# Designing a minibinder for an acidic face of a DUF1877 protein

An aspartate on a β-strand sat at the centre of this site, with a second aspartate and a tyrosine close by. The target was a DUF1877 domain-containing protein from Pseudomonadota, possibly a single domain of it, and the binder was a helical minibinder of 90 residues. All structures and changes in binding came from a computer model, and none was measured at the bench.

Target sequence: MGMAACFVAVDPDSLHKLQQSPALLEGFLYPDDGDSEPPNYIDVDKAWHGIHFMLTGTDYGGAEPLSLAVLGGKEIGDDVGYGPARVLEPAQVQAVAAALATISEQDFRSRFAPQAMEAADIYPAIIWVRDGQEALDYVATYYVELASFYAAAAARGDGAILWLC

Starting binder: QLFFPESLRNWDEVLWWEDEYFNHHNSEYGRFYAFLARNPEVRRAHRRLRRLARRYFRRRAHGPDDDRMTPAERRAFLAFYRLLLAAAAR

Modelled complex:
């Protein structure tokens, strides 16, 4: 399966309750009804690290608000796969959405730097140089979905929960 | 090992089969990650399967070491596999 990045938009009242009672988090992210996704959920498959690098120019961290989009937020609860989930408050979601709105798919694609991404050990480590345009098309497809997720979440006044799984 | 995915009944077999397509990038369907990006219906079905796999890992961590898929999990796998075949035939 590898490491995938998952995102759910959460209304402020529900987000507050989860922050006060982190034990509820796992059931919220993985409801007993395993045939359905939670509302306002996406994942970007293994594209998360490539998206982060192309937005920020670095493997981890970087300048806010773009650094928040994939790997930011405050840790909440216990390990849910590859570490704890992270919370973005509604104001952080709005800042991310506003920043992503200035970066078209074309602008995002122009940031593709396969040699730099390989040198930075961007996950999955070998595909950037090896697969070239095909890897770019992959990461750009998921960038468009992620930008749409943040736009919709911001419009609703939601916060977000991000996790690697 | 198994080349007929419709015979798979256990999570460890399905995950191994799926891993061969993702991590090796030289599957019958080309580079599997790129194939999913081009085929939204396959991508959605794969997303559902992945959520069920995470529930299996949670279940395994807390209880008996039984990797057999439930009927619902198996239906999700077969739905994904059938969509994959249909998309690959185009």
């Amino acid at each position: 399966m590898g490491m995938a990045a998952c995102f759910v938009a959460v209304d402020p009242d529900s987000l507050h309750k989860l922050q006060q009672s982190p034990a509820l988090l796992e059931g919220f992210l993985y409801p007993d009804d395993g045939d359905s996704e939670p509302p306002n959920y996406i994942d970007v498959d293994k594209a998360w690290h490539g998206i982060h690098f192309m937005l920020t120019g670095t493997d981890y961290g970087g300048a806010e608000p773009l650094s928040l989009a994939v790997l930011g937020g405050k840790e909440i609860g216990d390990d849910v796969g590859y570490g704890p989930a992270r919370v973005l408050e509604p104001a952080q979601v709005q800042a991310v959405a506003a920043a992503l709105a200035t970066i078209s798919e074309q602008d995002f694609r122009s940031r593709f730097a396969p040699q730099a991404m390989e040198a930075a050990d961007i996950y999955p480590a070998i595909i950037w140089v090896r697969d070239g345009q095909e890897a770019l098309d992959y990461v750009a497809t998921y960038y468009v979905e992620l930008a749409s997720f943040y736009a919709a979440a911001a419009a609703r006044g939601d916060g977000a929960i991000l996790w690697l799984c | 090992q198994l080349f007929f995915p419709e015979s798979l009944r256990n999570w460890d077999e399905v995950l191994w089969w799926e891993d061969e397509y993702f991590n090796h990038h030289n599957s019958e369907y080309g580079r599997f990650y790129a194939f999913l990006a081009r085929n939204p219906e396959v991508r959605r079905a794969h997303r559902r399967l992945r959520r069920l796999a995470r529930r299996y890992f949670r279940r395994r961590a807390h209880g008996p070491d039984d990797d057999r898929m439930t009927p619902a999990e198996r239906r999700a796998f077969l739905a994904f596999y059938r969509l994959l075949l249909a998309a690959a035939a185009r």

That central residue was the target's Asp43, flanked by Tyr41 and Asp45. The binder laid its arginine-rich helix 3 across them, while its helix 2 met a target helix bearing Asp131, Glu134 and Tyr138. In each trial, a script made mutations in the running best, which began as the starting binder.

## Helix 3 and the acidic strand

Trial 1 combined Arg43Ser and Arg51Lys. The binder's Arg43 had rested against the target's Tyr142 and formed a salt bridge with Glu145. Its Arg51 had hydrogen-bonded to the backbone of target Leu29 and touched Glu37, Pro38 and Tyr41. The variant ranked worse and was dropped. The model could not place it reliably, so its contacts were unknown. Serine was probably too short to reach the glutamate, and lysine offers fewer hydrogen bonds than arginine, but either mutation could have been responsible.

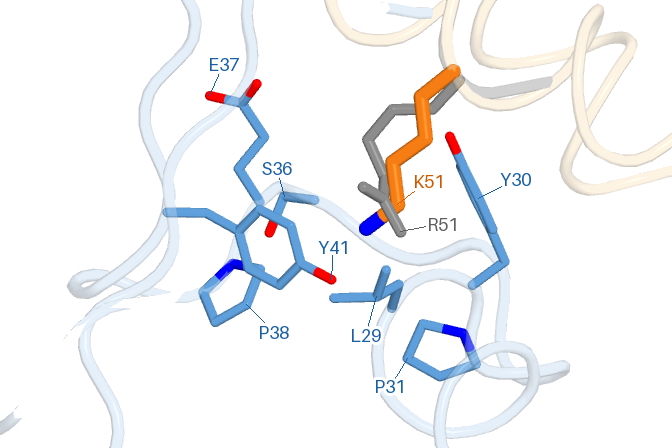
Arg51Lys is shown near target Leu29, Glu37, Pro38 and Tyr41, with the old side chain in gray, the new one in orange and target residues in blue. These views use one predicted model apiece and draw its polar contacts as dashes; some don't hold up in repeat predictions, and the text doesn't count them.

Trial 2 introduced Arg43Asp and Arg58Asp. The binder's Arg43 had paired with target Glu145, and its Arg58 had paired with target Glu26 while lying against Tyr30. Predicted affinity was lower, and no dependable binding mode emerged. Both mutations put a negative charge where a positive one had faced a glutamate, plausibly turning attraction into repulsion.

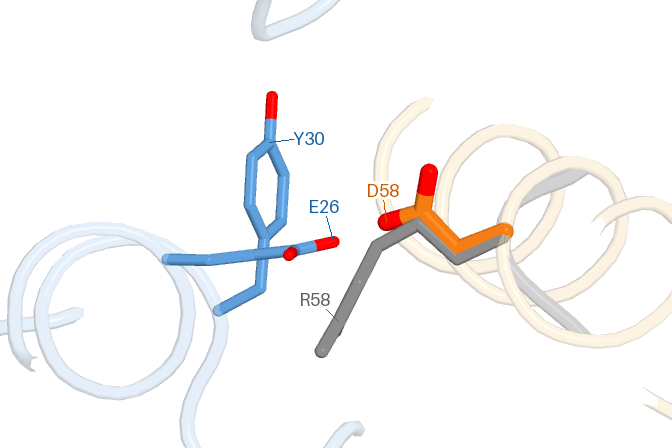
Arg58Asp is shown beside target Glu26 and Tyr30, with the variant laid onto the earlier design's pose.

In trial 3, the mutations were Arg50Phe and Arg54Lys. The binder's Arg50 had formed salt bridges with target Asp43 and Asp45 and touched Met1 and Ala4. Its Arg54 had contacted target Tyr30 and Cys165 and hydrogen-bonded to Tyr41. Together the mutations were predicted to diminish binding, and the binder's position became uncertain. An uncharged ring facing the aspartates seemed the likelier cause, although the lysine was not tested separately.

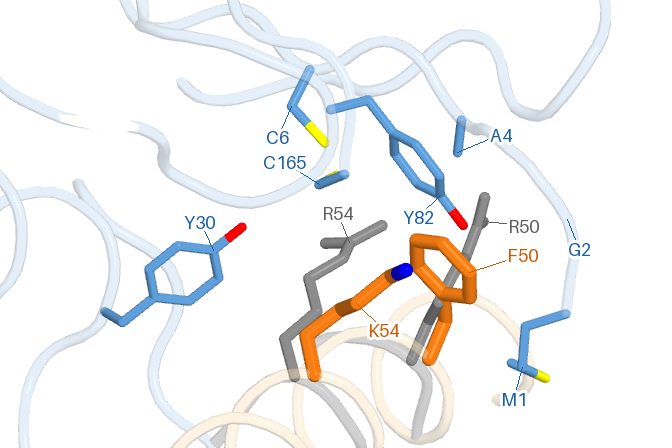
Arg50Phe and Arg54Lys are shown among target residues including Met1, Ala4, Tyr30 and Cys165.

Trial 4 paired Arg43Tyr with Arg50Ser, replacing the binder's partners for target Glu145 and for target Asp43 and Asp45. By the model, this design was less likely to bind. It gave no trustworthy complex to inspect. Tyrosine and serine can both donate hydrogen bonds, but neither supplies the positive charge that these acidic groups appeared to favor. The starting binder remained the running best.

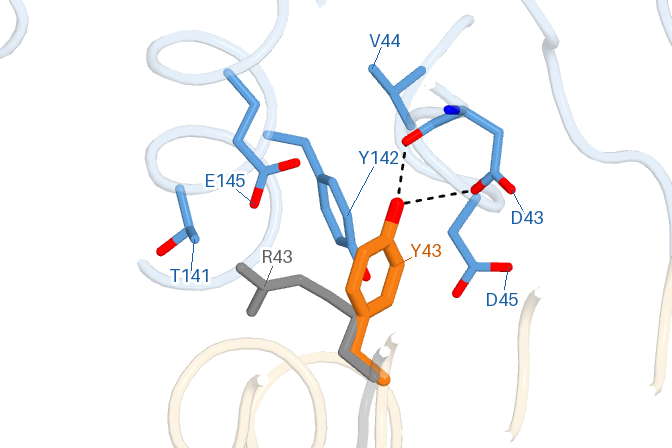
Arg43Tyr is shown near target Asp43, Asp45, Tyr142 and Glu145.

## The ends of helix 3 and the neighbouring helices

Trial 5 made a single mutation, Arg60Leu, far along the binder's helix 3, where the arginine had no lasting contact with the target. It was predicted to be helpful, and the variant became the running best. The leucine also stayed clear of the target. Elsewhere, binder Leu52 lost its contact with target Gly34, and binder Arg55 no longer rested against target Asp32. The contacts did not explain the gain, though an effect on the binder's own fold was possible.

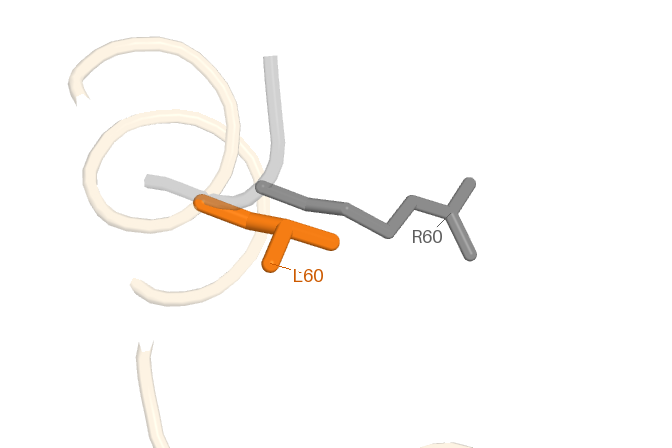
Arg60Leu is shown with no target residue close enough to be drawn.

Trial 6 tested Leu15Val with Arg43Lys. Leu15, in the binder's helix 1, had touched target Met1, while binder Arg43 still met target Tyr142 and Glu145. The pair was predicted to be harmful and was set aside, with the docking left unresolved. Lysine kept the charge, but it lacked the flat guanidinium group that lets arginine lie against a ring while pairing with an acid. Equally, the shorter valine may have fallen out of reach of the methionine.

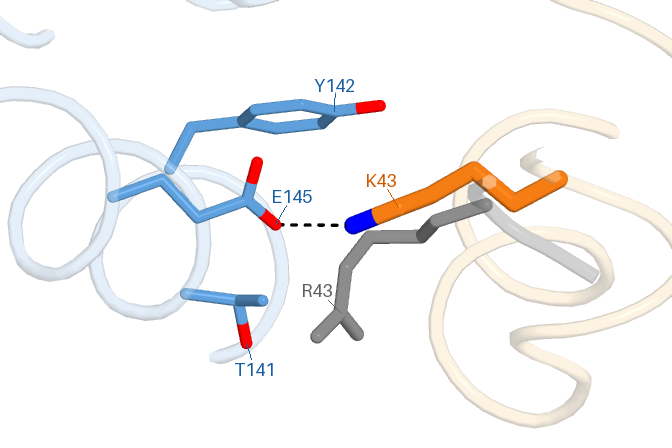
Arg43Lys is shown beside target Thr141, Tyr142 and Glu145.

Ala37Tyr and Arg47Asp made up trial 7. Ala37, in the binder's helix 2, had sat against target Tyr138. Binder Arg47 had touched target Tyr41, hydrogen-bonded to the backbone of Asp43 and formed salt bridges with Asp43 and Glu145. This variant ranked far worse, and the model found no convincing arrangement for it. An aspartate among those acids would be expected to repel them, and a tyrosine may also have crowded the space that alanine had occupied.

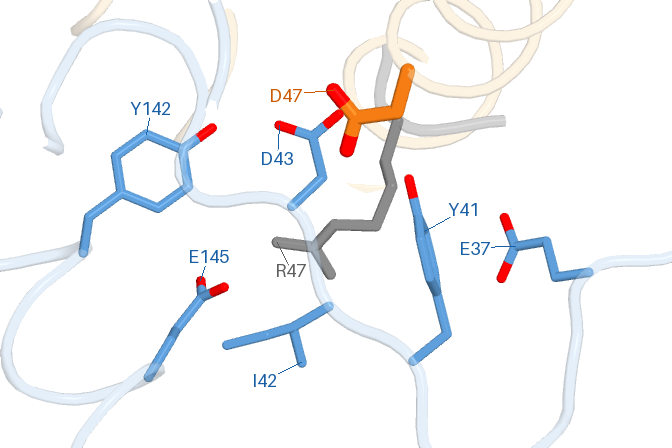
Arg47Asp is shown among target Glu37, Tyr41, Asp43 and Glu145.

Trial 8 brought together Tyr33Arg and Arg54Asp. Tyr33, in the binder's helix 2, had hydrogen-bonded to target Asp131 and nestled against Glu134, Ala135 and Tyr138. Binder Arg54 had touched target Tyr30 and Cys165. Predicted affinity was much lower, and no reliable contacts could be read. Arginine might seem suited to the acids near position 33, but it may have filled that space less well than a ring. The aspartate also added negative charge opposite an acidic surface, so the cause remained ambiguous.

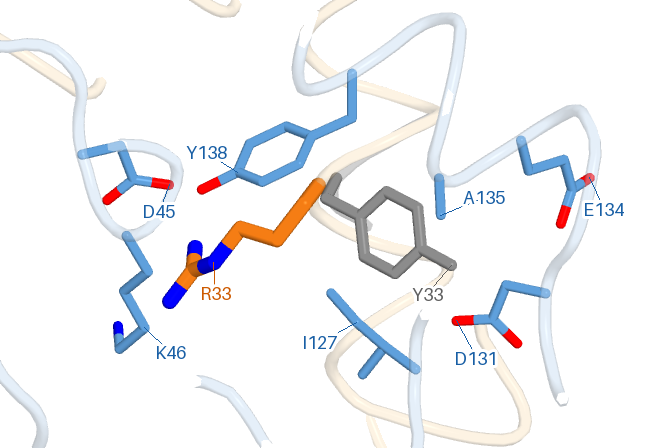
Tyr33Arg is shown near target Ile127, Asp131, Glu134, Ala135 and Tyr138.

## The loop after helix 1

Trial 9 changed the binder's loop with Asn23Thr and His25Gln. Neither original residue had touched the target consistently. The mutations were predicted to boost binding, and both joined Leu60 in the running best. Thr23 now lay against target Ile126 and Ile127 and made a backbone hydrogen bond with Arg130, whereas Gln25 made no persistent contact. In helix 1, binder Glu18 gained a salt bridge with target Lys46, and binder Asp19 gained hydrogen bonds to the backbone of target Met1 and Gly2. Threonine's methyl group may have suited the isoleucines and helped seat the adjoining helix, but a contribution from glutamine could not be excluded.

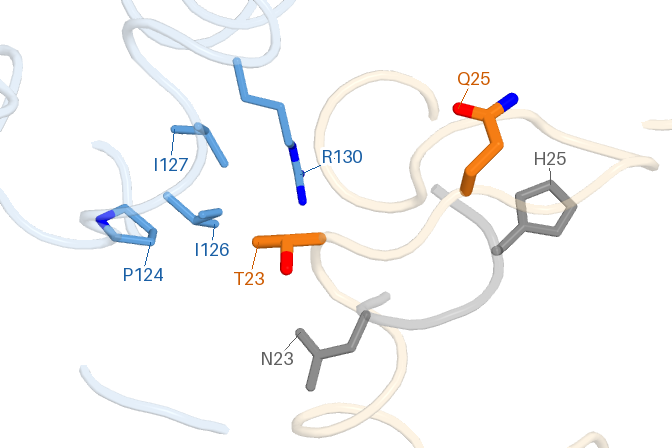
Asn23Thr and His25Gln are shown with target Pro124, Ile126, Ile127 and Arg130.

## The middle of helix 3 and the end of helix 1

Trial 10 combined Arg43Asp and Arg51Lys. In the running best, binder Arg43 still met target Tyr142 and Glu145, while binder Arg51 bonded to the backbone of target Leu29 and touched Tyr30 and Tyr41. The design was much less likely to bind, by the model, and could not be docked with any certainty. Both mutations had appeared before with other partners, also in designs that ranked worse. Charge repulsion at position 43 and weaker hydrogen bonding at position 51 both remained plausible.

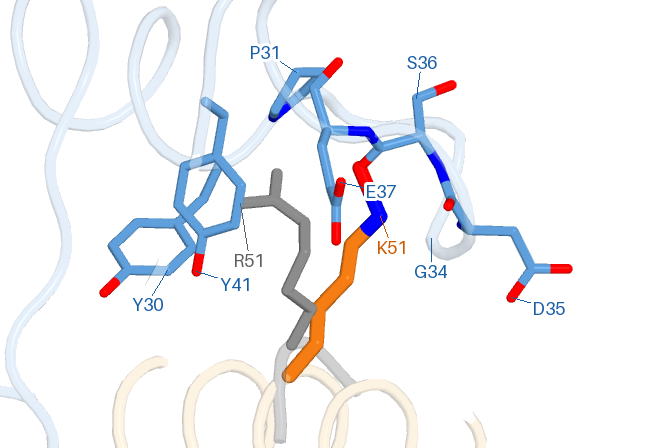
Arg51Lys is shown near target Tyr30, Ser36, Glu37 and Tyr41.

In trial 11, Phe22Trp accompanied Arg47Val. Phe22, at the end of the binder's helix 1, had lain against target Asp45, Lys46 and Tyr138. Binder Arg47 had touched target Tyr41 and paired with Asp43 and Glu145. The combination was predicted to be very harmful, and its placement was unclear. Valine could not form the salt bridges and tends to destabilize helices, while tryptophan may have been too large for the phenylalanine's niche.

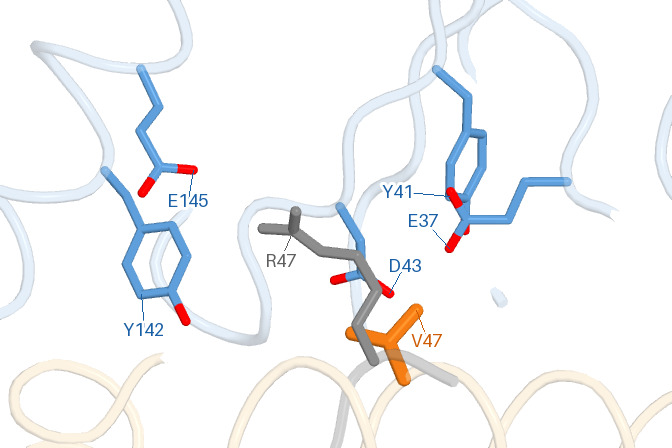
Arg47Val is shown beside target Tyr41, Asp43, Tyr142 and Glu145.

Trial 12 introduced Arg50Lys and Arg54Ala. Binder Arg50 had paired with target Asp43 and Asp45 and touched Ala4. Binder Arg54 had contacted target Tyr30 and Val80, hydrogen-bonding to the latter's backbone. Predicted affinity was higher, so both mutations were carried forward. Lys50 kept the salt bridges to both aspartates, and Ala54 touched only Tyr30. Binder Ala37 shifted from target Tyr138 to Asp137, binder Arg43 reached target Thr141, and binder Arg47 reached target Ile42. The binder's Ala34 and His46 lost their contacts with target Glu134 and Met1, respectively.

The smaller side chains may have let the helices settle differently, though neither mutation could be credited alone. Set beside trials 3 and 4, the result suggested that position 50 needed a positive charge, but not necessarily arginine. Position 54 could apparently do without one.

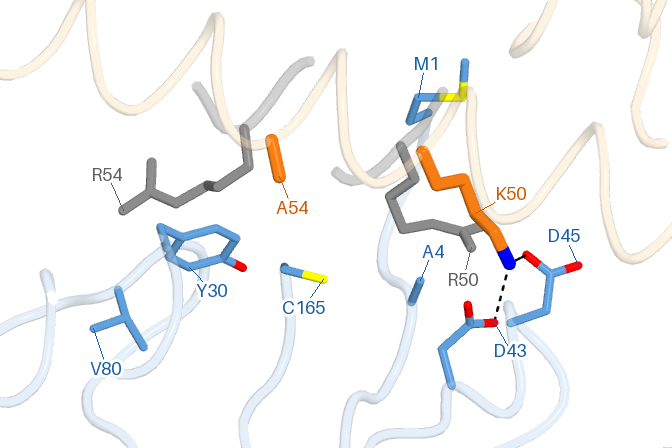
Arg50Lys and Arg54Ala are shown with target Tyr30, Asp43, Asp45 and Val80.

Trial 13 paired Phe22Glu with Arg51Ile. Binder Phe22 had rested among target Asp45, Lys46 and Tyr138. Binder Arg51 had hydrogen-bonded to the backbone of target Leu29 and Ser36 and touched Tyr30, Glu37 and Tyr41. The model predicted sharply diminished binding and offered no credible structure for the complex. Isoleucine's side chain could not supply those hydrogen bonds. Glutamate might have paired with Lys46, but it removed the ring and brought a like charge near Asp45.

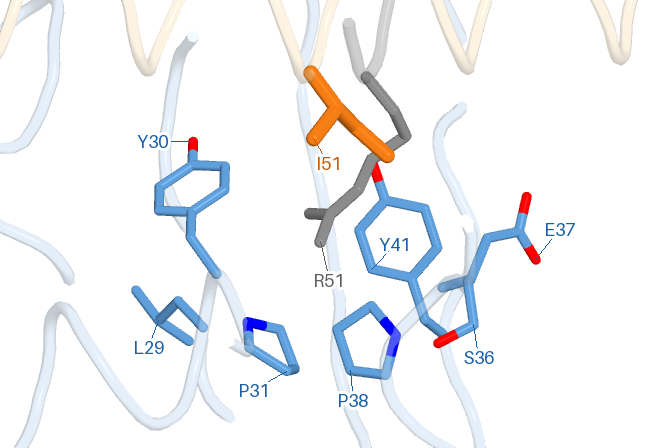
Arg51Ile is shown among target Leu29, Tyr30, Ser36, Glu37 and Tyr41.

Trial 14 tested Arg43Tyr and Arg47Thr, which lay one helical turn apart. Binder Arg43 had touched target Thr141 and Tyr142 and paired with Glu145. Binder Arg47 had stretched along target Tyr41 and Ile42 and paired with Asp43. The variant ranked far worse, with no well-defined orientation on the target. Neutralizing both positions probably left the target's acids without partners at the heart of the interface.

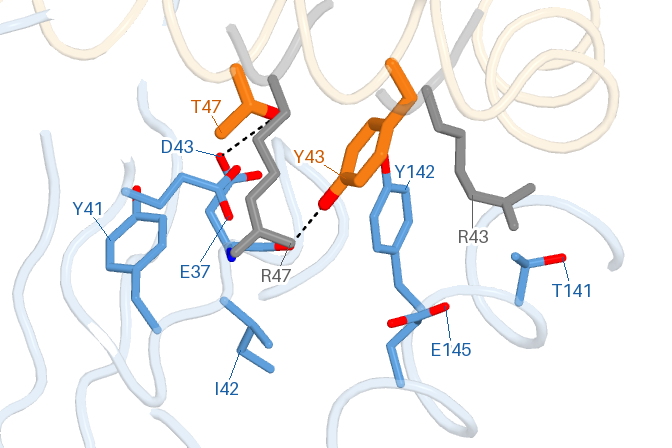
Arg43Tyr and Arg47Thr are shown near target Tyr41, Asp43, Tyr142 and Glu145.

Trial 15 made the single mutation Phe22Leu, replacing the binder's ring that had contacted target Asp45, Lys46 and Tyr138. Predicted affinity fell steeply, and the mutation was not kept. Leucine made no sustained contact with the target. Binder Glu18 also lost its salt bridge with target Lys46, and binder Thr23 lost both its contact with target Ile127 and its backbone hydrogen bond with Arg130. Here the effect belonged to one mutation. Hydrophobicity alone appeared insufficient, and phenylalanine's size and flat shape probably held the neighbouring residues in place.

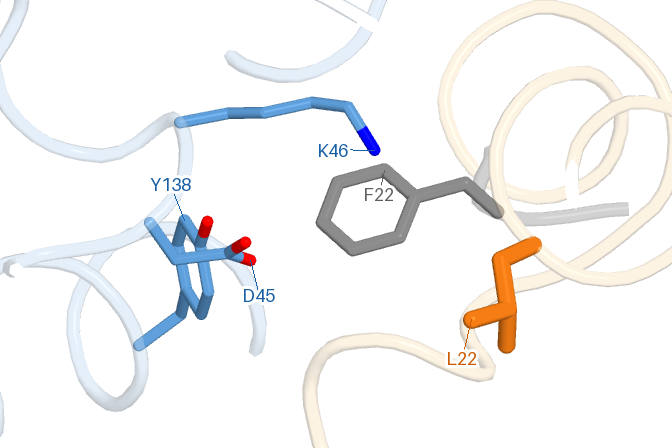
Phe22Leu is shown beside target Asp45, Lys46 and Tyr138.

## The assembled interface

The best design overall came from trial 12 and carried Asn23Thr, His25Gln, Arg50Lys, Arg54Ala and Arg60Leu. It ranked far better than the starting binder, and its interface was predicted with confidence.

Final binder: QLFFPESLRNWDEVLWWEDEYFTHQNSEYGRFYAFLARNPEVRRAHRRLKRLAARYFRRLAHGPDDDRMTPAERRAFLAFYRLLLAAAAR

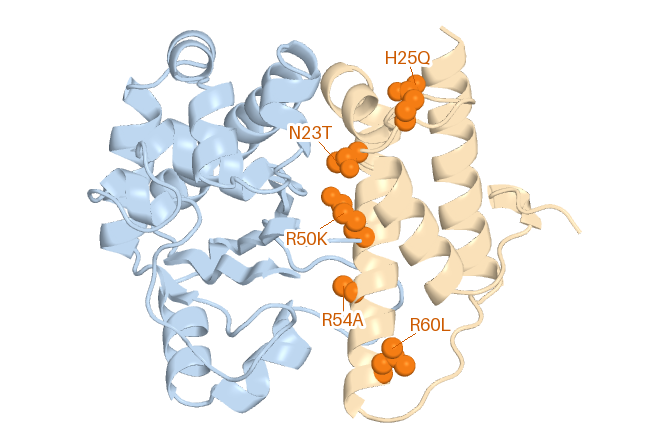
The whole final complex is shown with the target in pale blue, the binder in pale orange and the side chains that differ from the start as orange spheres.

The predictions favored positive side chains along helix 3, facing the target's acids. Binder Arg43 paired with target Glu145, Arg47 with Asp43, Lys50 with Asp43 and Asp45, and Arg58 with Glu26. Binder Arg51 supplied hydrogen bonds to the target's backbone. Alanine sufficed at position 54, and leucine was preferred at position 60, away from the target.

Beside this charged strip, the model favored phenylalanine at binder position 22, against target Asp45, Lys46 and Tyr138. The best design also had threonine at 23 against the target's isoleucines, and tyrosine at 33 reaching target Asp131 and Tyr138.

The predictions argued against acidic or neutral residues at binder positions 43, 47 and 50, and against replacing Arg51 or Phe22. Even lysine at 43 or 51 appeared only in designs that ranked worse. Most of these warnings rested on paired mutations, and the clearest for a single position was to avoid trading the ring at 22 for leucine.